Fitting a minibinder to a MarR family regulator

A lone tyrosine sits in a loop at this binding site, among leucines, alanines and several arginines. It belongs to the target, a MarR family transcriptional regulator from Oscillospiraceae, and the sequence shown may be just one domain of that protein.

Target: MERDAPSRADWSRDDTVSRISRTRAAANAFLQARLARLGLGGLATSHGEILTALLARGEMQMGQLAGCIGRDPSTATALVKKLAALGYLQTRPAPHSRRAVLVSLTPQGRALEEAFSSISQQLQESYRAGIDEGELAVFRRVLSQIEENLRRATEEE

The starting design is an 84-residue minibinder: DAFEAFLAKLPGLSEETRAIFRGMRNSQENYFQKTEQRLDEEARKSSDPEEVKEAYKRFERVKRAWLDFLLKLMARAAKAQEKQ

The predicted pose of the binder on its target:
Amino acid sequence: MERDAPSRADWSRDDTVSRISRTRAAANAFLQARLARLGLGGLATSHGEILTALLARGEMQMGQLAGCIGRDPSTATALVKKLAALGYLQTRPAPHSRRAVLVSLTPQGRALEEAFSSISQQLQESYRAGIDEGELAVFRRVLSQIEENLRRATEEE
Amino acid sequence: DAFEAFLAKLPGLSEETRAIFRGMRNSQENYFQKTEQRLDEEARKSSDPEEVKEAYKRFERVKRAWLDFLLKLMARAAKAQEKQ
């Protein structure tokens, strides 16, 4: 039997986007609780993205860093400023441009990245409980398709 | 080992948290070893003994600051877990 087109009642019961939002919130709450237990309650997961990018690629310009983490330049600058003020990053002028700033990890920043990496691994281990890897692979593929469909629909406006 | 002695004195830390701190220490010690090797190489090339002396002093200050940071972070973590 073929499925009918969704009715108004069926549409109002689709909670896909709400489920994605609640899942992201649960993941963030998990990570924040772990950060707090390490005495790092003033930091967010977006700070971890900065640290991981710098560890992987080394010293880079602020604009390159914003691109690596998929954030606008003002957001990346704010994240860098907080981490630098806490001693996790250092900045210096680029040698060939008076406006370009180079960003790199301090020893404290390298250590902090290790803590973020450990907490991220704990999150991944926790959410796999009761989920087969094949199921997770299908889920990721579906999420990616939904994301692309919405991005394409937005750009076609 | 002073790090392990200090860590052992902190009450209330979970073994999971202790493992994280050990990982942080071990990872940074490997980085410091590589940094020292680079400084030794530059010192062999240098003809300026005061520049070499200052570079090693900066490195020692960096290592001391890192240890102080780690010890303070471990103490903060112990306080945070004590409240739970």

Every structure and outcome here is computed rather than measured. Each trial mutates the running best and is compared with it.

Q: What happens with Met24Phe/Leu73Val, in the binder's second and third helices?

A: The pair is expected to reduce affinity sharply. In the starting design, Met24 lies across the target's Ala111, Glu114 and Ala115, while Leu73 rests on its Leu40. The variant yields no reliable bound structure. A rigid ring may crowd the first patch, or valine may fall short of the second, but the trial cannot separate them.

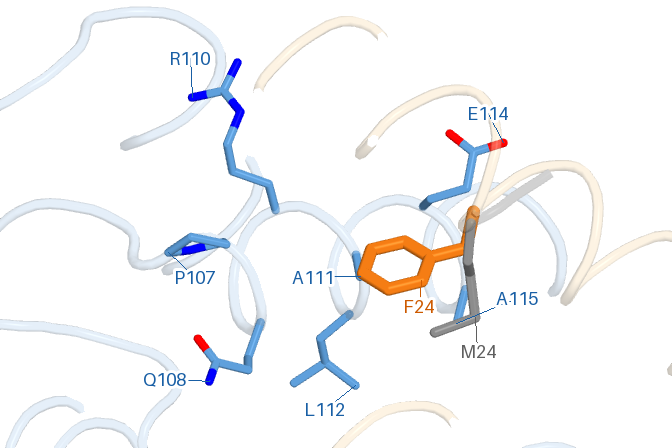
Met24Phe laid onto the earlier design's pose near target Ala111, Glu114 and Ala115, with the old side chain gray, the new one orange and target residues blue. Throughout, dashed lines are the polar contacts of just the one model drawn; a bond that most other predictions lack is treated as absent in the text.

Q: How does Ala77Phe, in the third helix, fare?

A: It underperforms badly in silico. Ala77 sits against the target's Leu38, and with phenylalanine there the complex cannot be modelled with confidence. A space that suits a methyl group probably has no room for a ring.

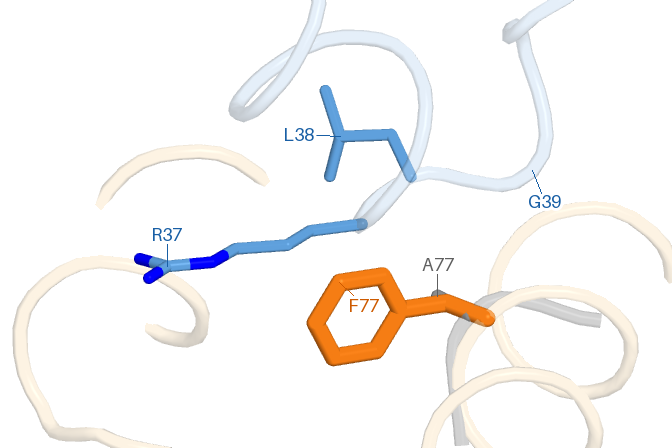
Ala77Phe beside target Arg37, Leu38 and Gly39.

Q: What about Gln84Met, at the binder's C-terminus?

A: Predicted affinity is essentially unchanged. Glutamine only grazes the target's Arg37, whereas methionine settles against it. A contact made from a loose chain end may be worth little, and the starting design stays the running best.

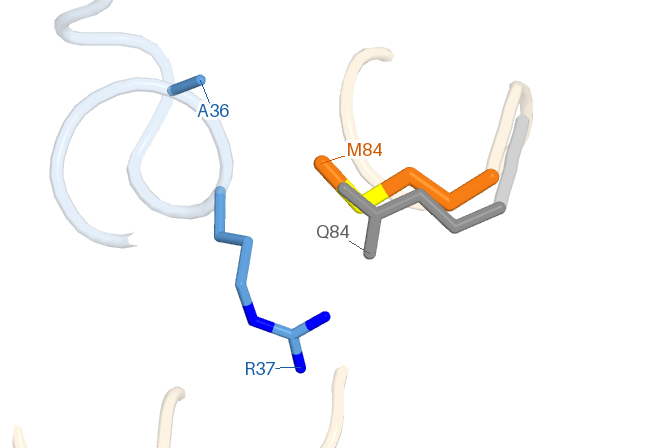
Gln84Met near target Ala36 and Arg37.

Q: What does Ile20Leu do in the second helix?

A: It is expected to reduce affinity. Isoleucine touches the target's Leu38, Ala115 and Ser118, but leucine keeps only Ser118. Elsewhere, binder Gln28 and Phe32 lose target Pro107, although binder Ser27 gains a hydrogen bond to Glu114 and Phe69 reaches Ala111. Moving the side chain's branch one carbon outward seems to change how the binder sits.

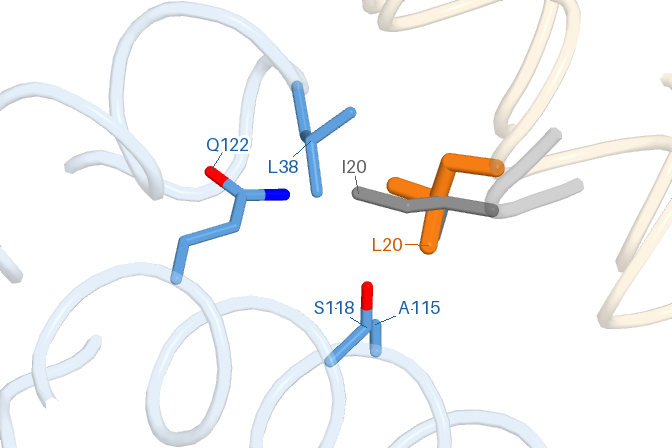
Ile20Leu with target Leu38, Ala115, Ser118 and Gln122.

Q: And Ile20Met, at the same position?

A: This variant underperforms by a wide margin in silico. No dependable bound arrangement emerges, so there are no new contacts to inspect. Methionine and leucine both lack isoleucine's branch next to the backbone, which suggests that shape matters here beyond hydrophobicity.

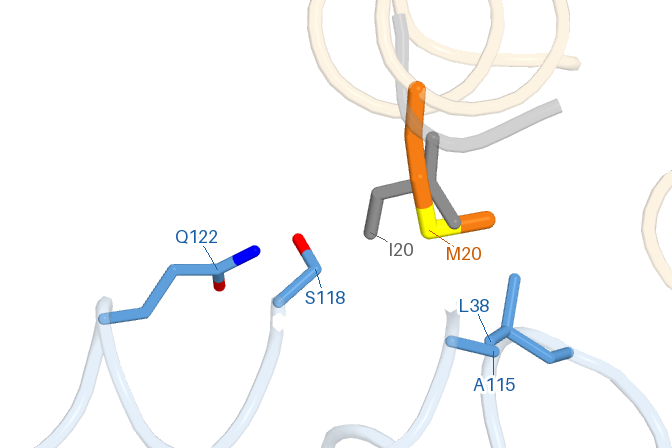
Ile20Met with target Leu38, Ala115, Ser118 and Gln122.

Q: What comes of Met24Val?

A: The mutation is expected to reduce affinity. Valine keeps the target's Glu114 and Ala115 but misses Ala111. Binder Ile20 also loses Ala115, and Gln28 and Phe32 come away from Pro107, while Ser27 and Phe69 pick up Glu114 and Ala111. Methionine's long, flexible chain probably covers this patch in a way valine cannot.

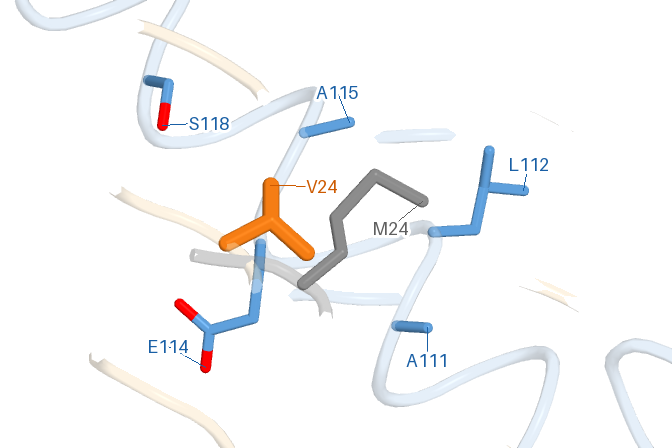
Met24Val facing target Ala111, Glu114 and Ala115.

Q: How does Ser14Asp, in a binder loop, compare?

A: It performs about as well as the running best in silico. Serine hardly reaches the target's Arg37. Aspartate forms a salt bridge with it, and binder Gln81 adds a hydrogen bond to the same arginine. Competition from water may offset these gains, and the mutation is not kept.

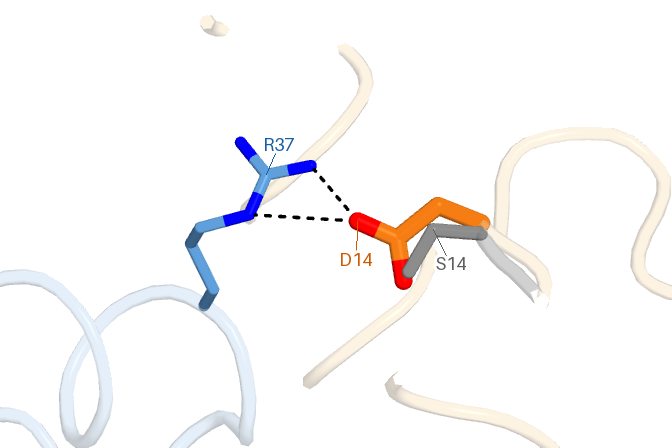
Ser14Asp next to target Arg37.

Q: What is the effect of Ile20Val/Ala77Ser?

A: Together they are expected to enhance affinity, and both enter the running best. Valine, branched like isoleucine, preserves the contacts with target Leu38, Ala115 and Ser118. Ser77 stays on Leu38 and adds a hydrogen bond to the backbone of Arg37, while binder Ser27 now touches Glu114. A small hydroxyl plausibly suits the tight space at 77, though neither mutation can be credited alone.

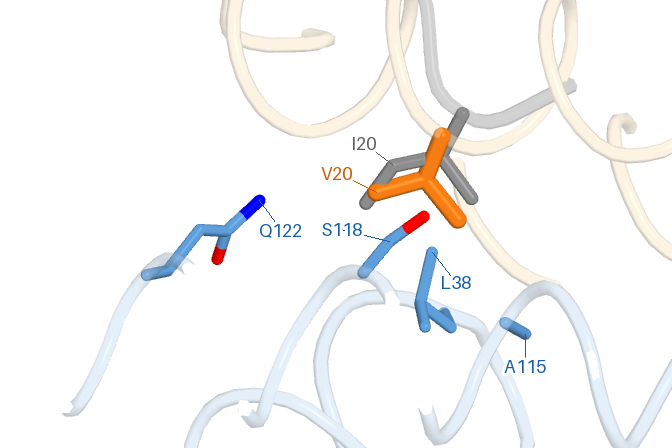
Ile20Val with target Leu38, Ala115, Ser118 and Gln122.

Q: Where does Phe69Trp, in the third helix, lead?

A: It outperforms the running best in silico and is carried forward. Phenylalanine leans on the target's Tyr88 and Gln108. Tryptophan retains both, extends to Ala111 and forms a hydrogen bond with Tyr88. The gain likely comes from its broader ring and its ring NH, a donor that phenylalanine lacks.

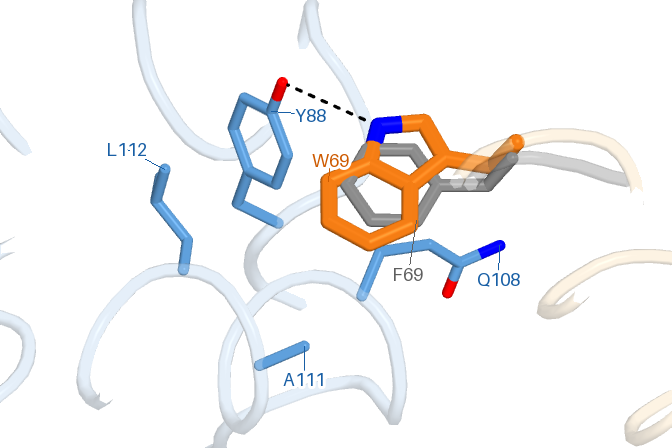
Phe69Trp among target Tyr88, Gln108, Ala111 and Leu112.

Q: What does Ala65Arg do, one helical turn away?

A: Computed affinity hardly moves. Alanine only brushes the target's Gln108, and the much longer arginine does no more. Position 65 appears to lie outside the working interface, and alanine stays.

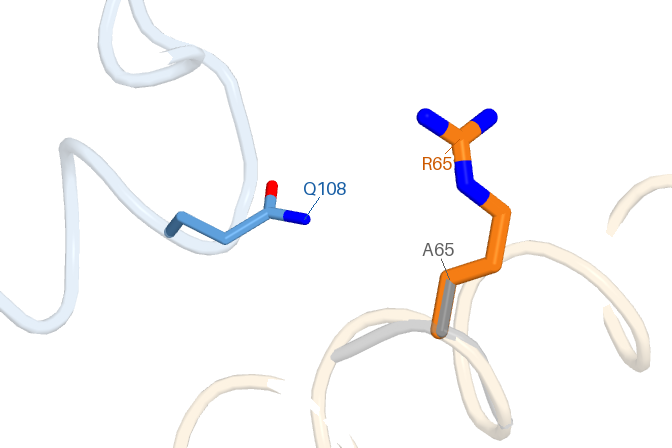
Ala65Arg near target Gln108.

Q: How do Gln28Met/Tyr31Glu fare in the second helix?

A: The pair underperforms in silico. In the running best, Gln28 touches the target's Pro107 and Arg110, and Tyr31 lies against Arg110. Met28 keeps only Pro107, and Glu31 finds no lasting partner despite a charge that complements arginine. Binder Trp66 also loses its hydrogen bond to the Pro107 backbone. Uncovering Arg110 may be the cost, but the mutations are not tested separately.

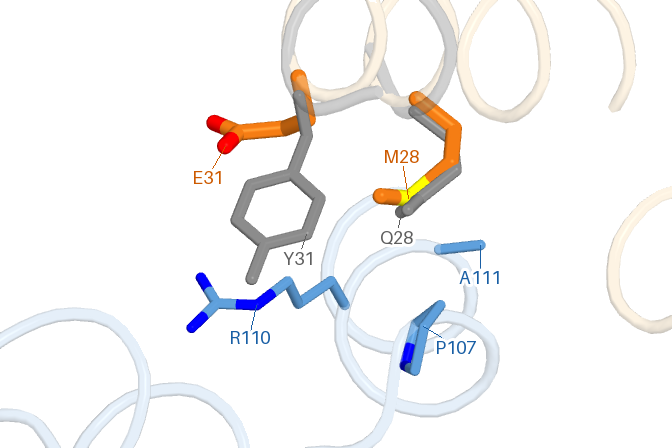
Gln28Met/Tyr31Glu beside target Pro107, Arg110 and Ala111.

Q: What about Val62Leu/Gln81Phe, both in the third helix?

A: Affinity is expected to stay about level. Leucine touches the target's Pro107 just as valine does. Phe81 still rests on Arg37 but gives up glutamine's hydrogen bond to its backbone. Both positions may be tolerant, or the effects may cancel. Neither mutation is retained.

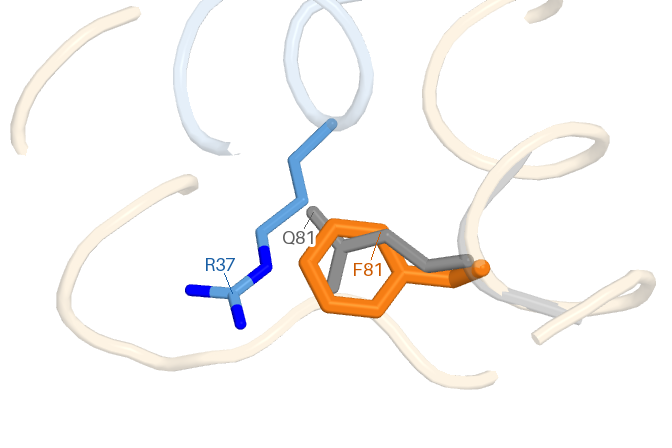
Gln81Phe against target Arg37.

Q: What happens with Trp66Phe?

A: It is expected to enhance affinity, and it joins the running best. Phenylalanine keeps tryptophan's contacts with target Pro107, Gln108 and Ala111 but cannot make its hydrogen bond to the Pro107 backbone. The contacts alone do not explain the gain. Perhaps the smaller ring fits more comfortably beside binder Trp69.

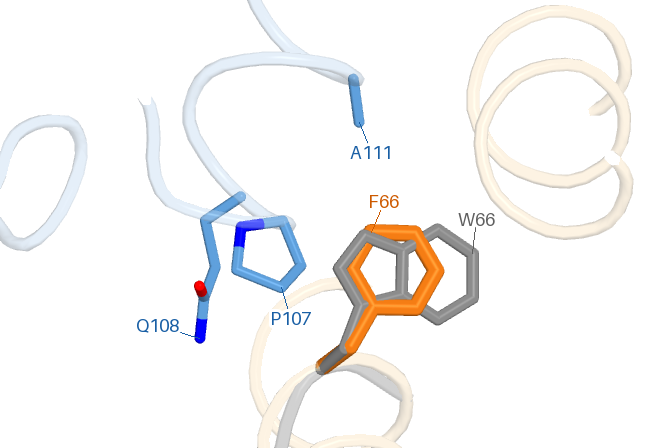
Trp66Phe with target Pro107, Gln108 and Ala111.

Q: How does Val20Thr compare?

A: The two are roughly tied in silico, so valine stays. Threonine keeps valine's contacts with target Leu38 and Ala115, and forms hydrogen bonds to Ser118 and Gln122. Its similar branched shape probably preserves the fit, while the new bonds may only repay the cost of taking a hydroxyl out of water.

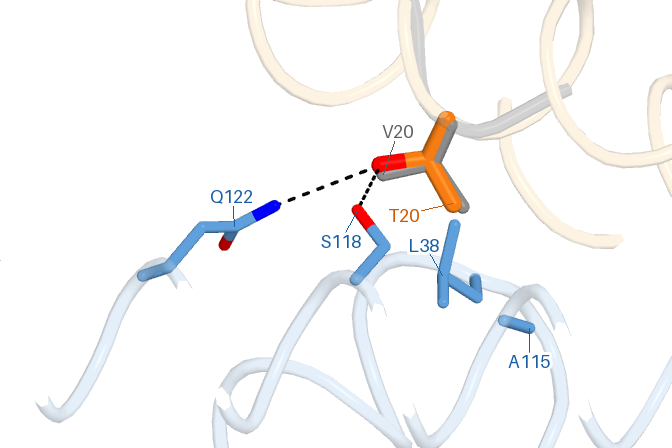
Val20Thr with target Leu38, Ala115, Ser118 and Gln122.

Q: What does Glu16Arg do near the start of the second helix?

A: Little changes in predicted affinity, and the mutation is not kept. Glutamate forms a salt bridge with the target's Arg34 and lies against Gln122. Arginine still touches Gln122 but brings a positive charge close to Arg34. The contacts do not explain why this costs so little, though solvent may screen the charges.

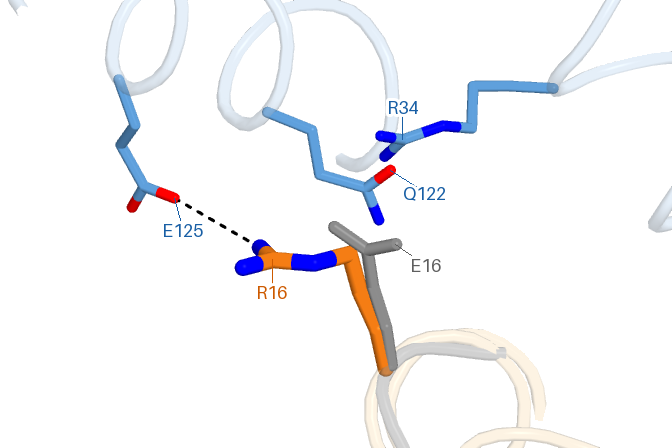
Glu16Arg near target Arg34, Gln122 and Glu125.

The overall best design carries Ile20Val/Trp66Phe/Phe69Trp/Ala77Ser. It far outperforms the starting design in silico, and its interface is predicted with confidence.

Its sequence: DAFEAFLAKLPGLSEETRAVFRGMRNSQENYFQKTEQRLDEEARKSSDPEEVKEAYKRFERVKRAFLDWLLKLMARSAKAQEKQ

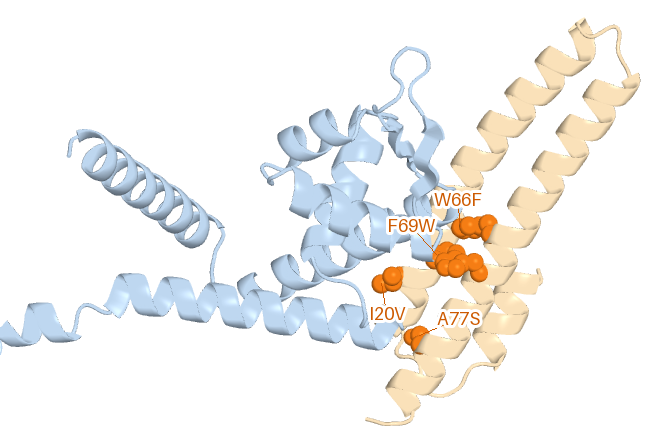
The whole final complex, with the target pale blue, the binder pale orange and the side chains that differ from the start as orange spheres.

So what does this target want? The predictions favor close packing by two binder helices. On the second helix, position 20 suits a side chain branched next to the backbone, such as valine or threonine, against target Leu38 and Ala115. Methionine is the best residue tried at 24, where it spans target Ala111, Glu114 and Ala115. Binder Gln28 and Tyr31 are best kept together, facing Pro107 and Arg110.

On the third helix, the predictions favor phenylalanine at 66 and tryptophan at 69, where a large ring can both pack and hydrogen bond with target Tyr88. Position 77 calls for something small, with serine able to reach the Arg37 backbone. Binder Leu73 rests on target Gly39 and Leu40, though it is never varied alone.

The models argue against leucine or methionine at 20, valine at 24, a bulky ring at 77, and the Met24Phe/Leu73Val and Gln28Met/Tyr31Glu pairs. The mutations tried at binder positions 14, 16, 65 and 84 barely alter predicted affinity, even when a salt bridge is made or broken, so the fit of the central side chains deserves attention first.